How does a small protein grip a surface where greasy side chains sit right beside charged ones? Covering hydrocarbon is usually favorable, but covering a charge costs energy unless a partner replaces the lost water. That is the problem posed by this mostly helical site on a Chitinophagaceae protein containing a co-chaperone DjlA N-terminal domain.

The target sequence: MMYNTYIDTADKAVCHLFLHCCFRDGNFSEAEIDSVSAKFVTLGLQKDLNFKDELVHYRSYKDTIADERQYIQDLISQINPTSELAVYSYCLELGLSDEALEFGEEELLKTIGTVLKIDATEQEIARKIFLQRQLVAANKFF

The starting design, a 64-residue minibinder with two helices: KEKEAEKILKNQEELIEEIEKYIEENSKNNSPRKRRISLWLLAQAKDLFKDFEEKIKKYEKKKQ

All structures and binding effects here are computed, not measured. Each trial mutates the parent sequence, meaning the best binder so far. Residues numbered above 64 always belong to the target.

## Trial 1: Q12L and Y22H

What happens when Q12L and Y22H arrive together in helix 1? The pair is predicted to be neutral and is not kept. L12 rests against target Q132, as the glutamine does. H22 gives up the tyrosine's hydrogen bonds to target D119 and E122, while binder N11 gains one to Q132, which may offset the loss.

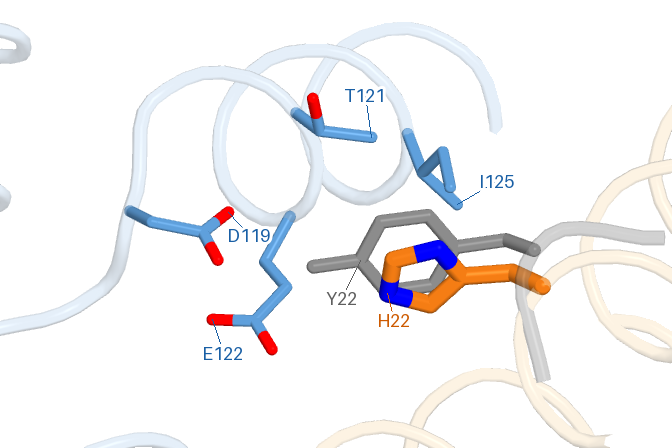
Y22H beside target D119, T121 and E122, with the old side chain gray, the new one orange and target residues blue. Only one of the repeated predictions is pictured each time, with dashes for its possible hydrogen bonds; the description keeps to bonds found in a majority of the models.

## Trial 2: R33W

How does R33W, which trades a charge for an aromatic ring in helix 2, fare? It ranks higher and becomes the parent sequence. The arginine's salt bridge to target E84 goes, but the tryptophan lies against L85 and keeps a hydrogen bond to the L116 backbone. Covering that leucine may be worth more than the ion pair.

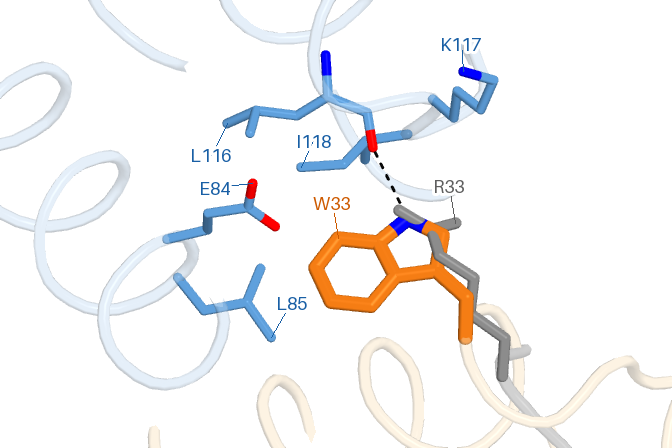
R33W among target E84, L85, L116 and K117.

## Trial 3: N11M

Does N11M in helix 1 make a difference? The prediction stays about level, so N11 remains. Methionine settles against target Q132, which the asparagine only grazes, while binder R36 loses touch with target T82.

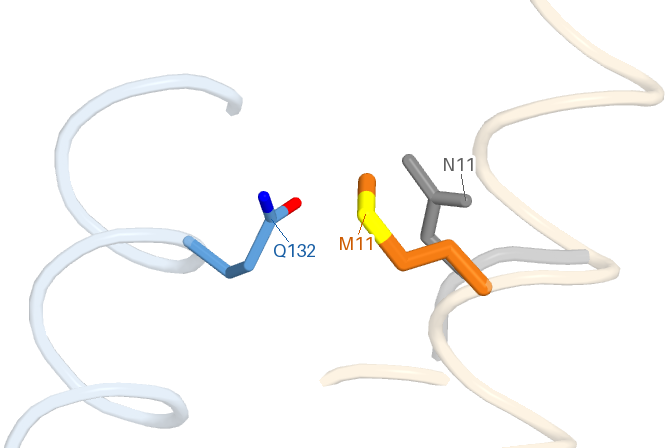
N11M next to target Q132.

## Trial 4: K1L

What does K1L do at the binder's N-terminus? It is predicted to be neutral, and K1 stays. Both side chains lean on target F141, suggesting that lysine's hydrocarbon stem serves as well as leucine.

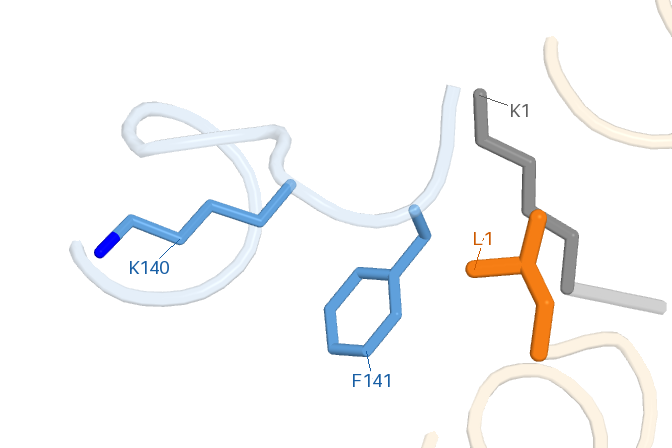
K1L near target K140 and F141.

## Trial 5: K1V and L41M

What about K1V combined with L41M in helix 2? This is a large predicted loss, and both are dropped. In the parent sequence, K1 touches target F141 and L41 nestles against E122, I125 and A126. The mutant cannot be placed reliably on the target, so contacts cannot explain the loss, and neither mutation can be blamed alone.

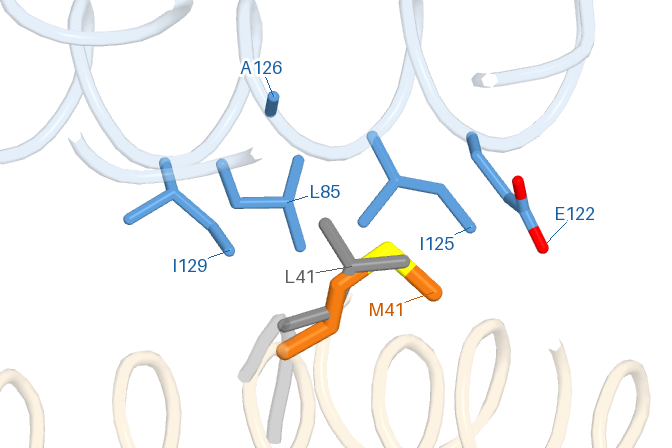
L41M with target E122, I125, A126 and I129.

## Trial 6: E18D

Does shortening an acid in helix 1, with E18D, matter? It ranks about the same and is not adopted. Aspartate still forms the salt bridge to target K128, which seems to tolerate either length.

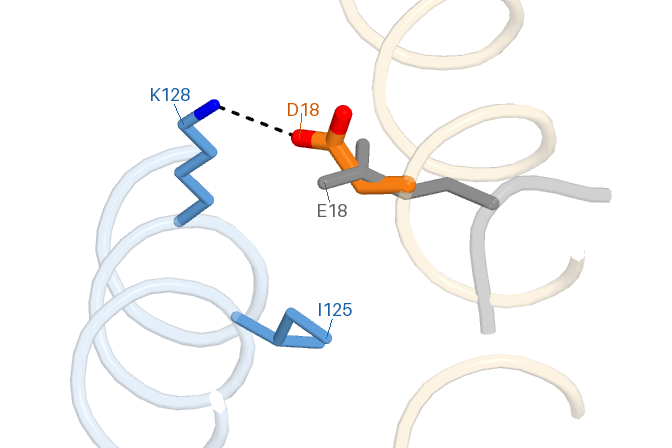
E18D beside target I125 and K128.

## Trial 7: L41A and L48I

How does helix 2 take L41A and L48I together? They are predicted to weaken binding greatly, so both leucines stay. A41 only brushes the target, losing leucine's fit against E122, I125 and A126. I48 still meets Q132 and R133 and adds I129. A hollow at position 41 is a plausible cause, though the pairing leaves that unproven.

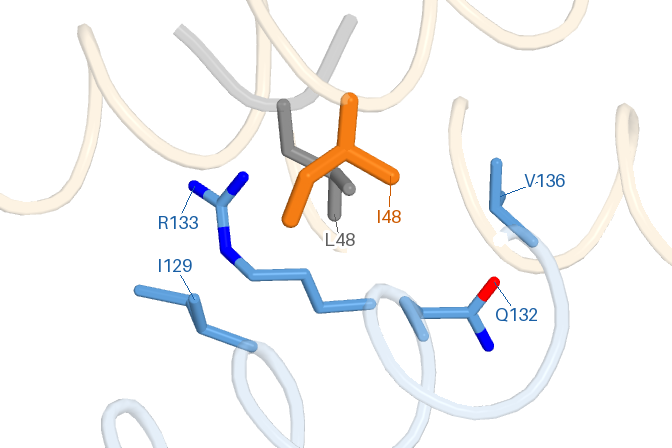
L48I among target I129, Q132, R133 and V136.

## Trial 8: S38M and L48M

What do two methionines, S38M and L48M, bring to helix 2? The pair comes out ahead in the prediction and joins W33 in the parent sequence. Position 38 has no consistent target contact before or after. M48 keeps target Q132 and R133 and adds I129, which binder I19 now also touches.

Better coverage of this hydrophobic patch may explain the gain. However, I48 reaches I129 too in trial 7, and neither methionine can take the credit alone.

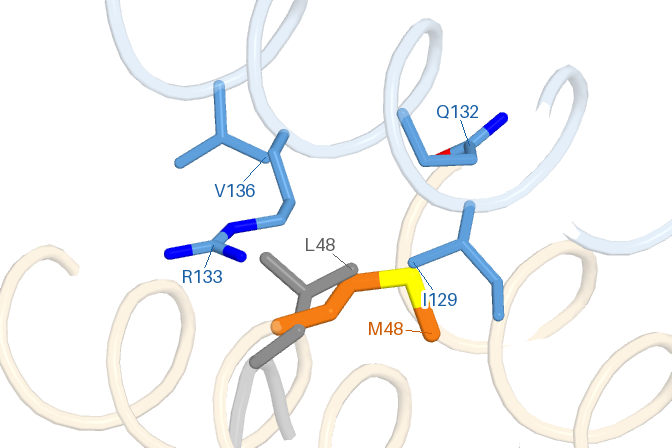
L48M among target I129, Q132, R133 and V136.

## Trial 9: W33R

With the methionines in place, what if W33R restores the arginine? The reversal is predicted to be strongly deleterious, and W33 stays. Arginine recovers the salt bridge to target E84 and keeps the backbone hydrogen bonds to L116 and K117, but loses L85. As in trial 2, the nonpolar contact appears more valuable.

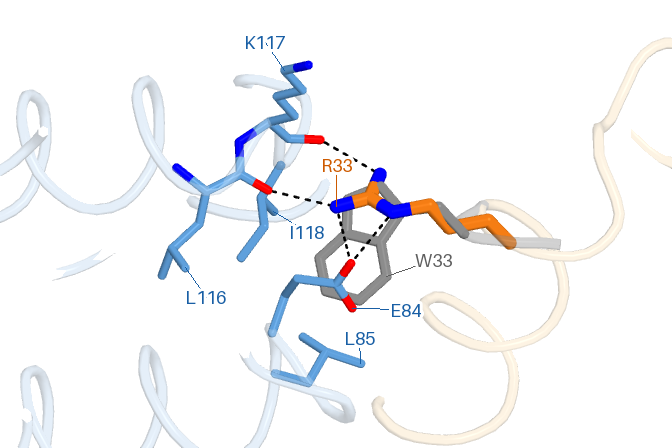
W33R with target E84, L85, L116 and K117.

## Trial 10: Q12H and I37L

What comes of one mutation in each helix, Q12H and I37L? The design ranks far lower and is discarded. In the parent sequence, Q12 only skims target Q132 and V136, whereas I37 fits against L85, I118 and E122. That makes I37L the likelier suspect, but there is no trustworthy model of the mutant complex to check.

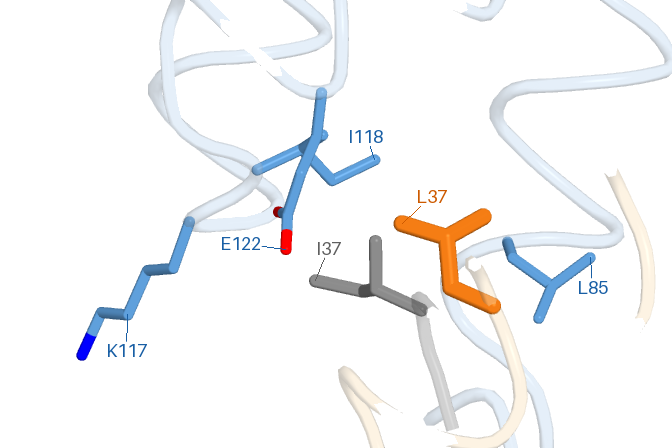
I37L near target L85, I118 and E122.

## Trial 11: Y22H

How does Y22H behave on its own? It brings a large predicted loss, so Y22 is retained. Histidine touches only target T121, losing the hydrogen bonds to D119 and E122 and the contact with I125. The binder shifts, and its W33 leaves L85.

The tyrosine seems to help position this parent sequence. The same mutation is tolerated alongside Q12L in trial 1, so its cost apparently depends on the surrounding sequence.

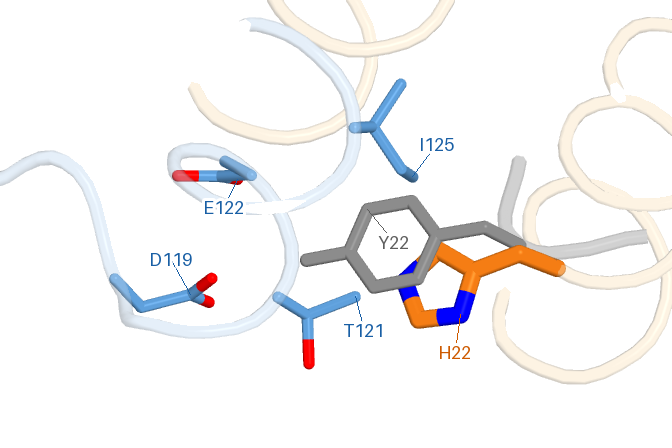
Y22H beside target D119, T121, E122 and I125.

## Trial 12: N11M

What does N11M do in the current parent sequence? Again it is predicted to be neutral and is left out. Methionine turns a glancing contact with target Q132 into a fuller one, while contacts elsewhere are both gained and lost.

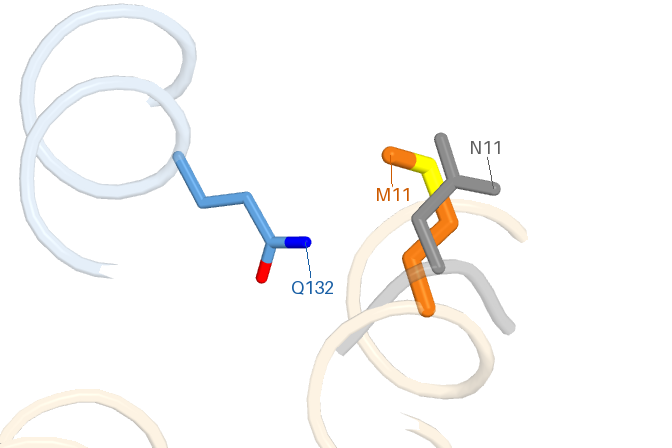
N11M alongside target Q132.

## Trial 13: Y22H and W33R

How do Y22H and W33R combine? They come out far behind in the prediction, and neither is kept. H22 loses the hydrogen bonds to target D119 and E122, and R33 exchanges L85 for the E84 salt bridge. The result agrees with each mutation's separate effect on this parent sequence.

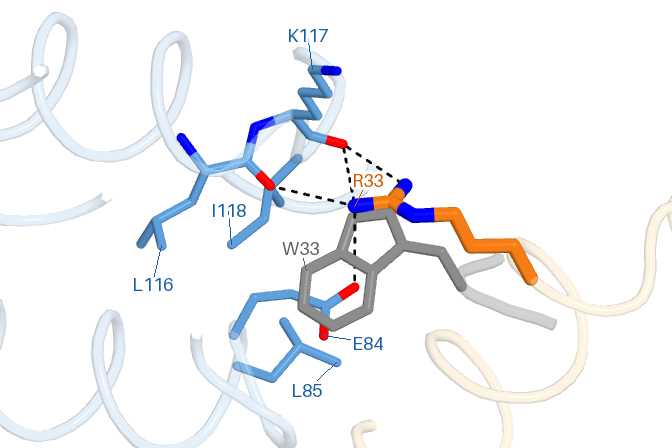
W33R near target E84, L85, L116 and K117.

## Trial 14: K1S and W33R

And if W33R is paired with K1S? This design ranks much lower, leaving the parent sequence unchanged. Serine scarcely reaches target F141, where lysine rests, and R33 again gives up L85. W33R alone produces a large predicted loss, so the serine's share is unclear.

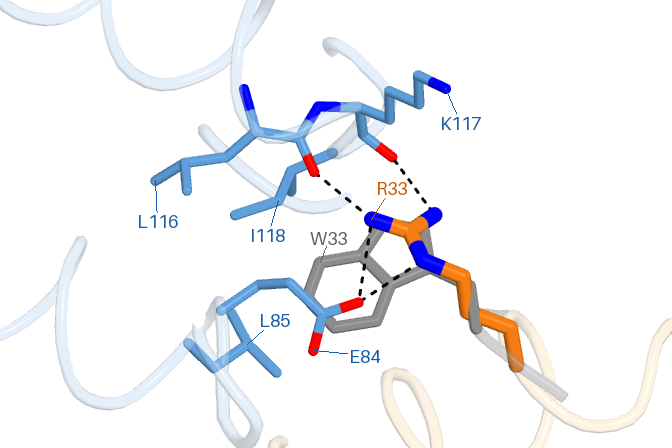
W33R beside target E84, L85, K117 and I118.

## Trial 15: W40Q

What follows when W40Q puts an amide in helix 2? It is predicted to weaken binding and is not carried forward. Tryptophan spans target L85, Y88, S89 and A126 and hydrogen bonds to S89. Glutamine still touches L85 but bonds to S83, E84 and nearby backbone instead. These polar links apparently cannot replace the ring's broad coverage.

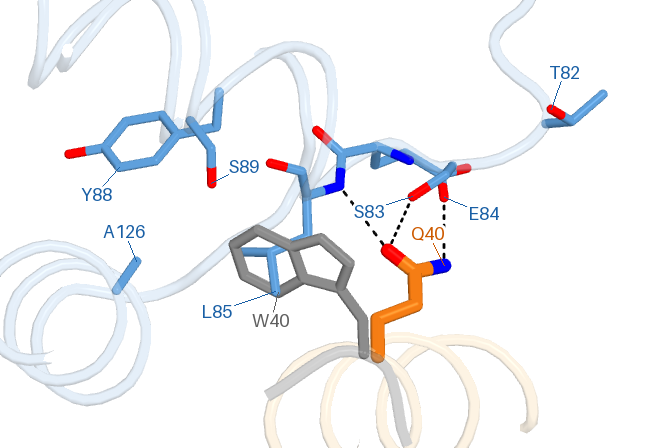
W40Q among target S83, E84, L85, Y88, S89 and A126.

## Trial 16: L41W

How does the larger side chain of L41W fare? It is predicted to be strongly deleterious, so L41 stays. Tryptophan keeps target I125 and A126, loses E122, and adds L85, I129 and a hydrogen bond to S89. Meanwhile binder W33 loses L85 and its bond to the L116 backbone, suggesting that the added bulk displaces other parts of the interface.

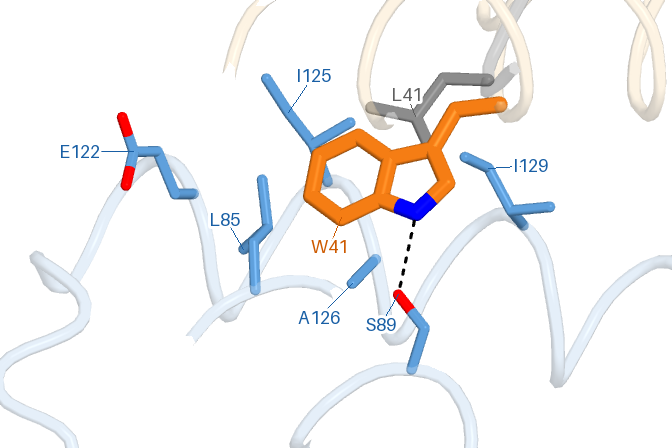
L41W, with the old binder laid onto the new pose, near target L85, S89, I125, A126 and I129.

## What this target wants

The best design carries R33W, S38M and L48M. It ranks far higher than the start, and its interface is predicted with confidence.

Its sequence: KEKEAEKILKNQEELIEEIEKYIEENSKNNSPWKRRIMLWLLAQAKDMFKDFEEKIKKYEKKKQ

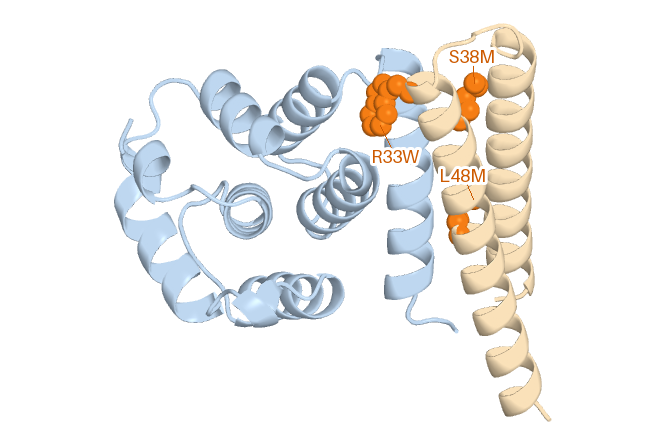
The final complex, with the target pale blue, the binder pale orange and side chains that differ from the start as orange spheres.

The predictions favor a closely fitted nonpolar face on binder helix 2: tryptophans at 33 and 40 around target L85, with I37 and L41 beside them. Methionines at 38 and 48 are favored as a pair, though only M48 steadily meets the target. Farther along, binder F52, I56 and Y59 gather around target F142, an arrangement these trials do not test.

Polar partners attend to the target's charges. In the final model, binder Y22 and K34 engage D119 and E122, E18 pairs with K128, and D51 pairs with R133. Leucine at 1, methionine at 11 and aspartate at 18 make little predicted difference.

In this design, the predictions argue against trading either tryptophan for the polar residues tried, or Y22 for histidine. They also favor leaving L41 alone: every design that alters it ranks far lower, although only L41W is tested by itself.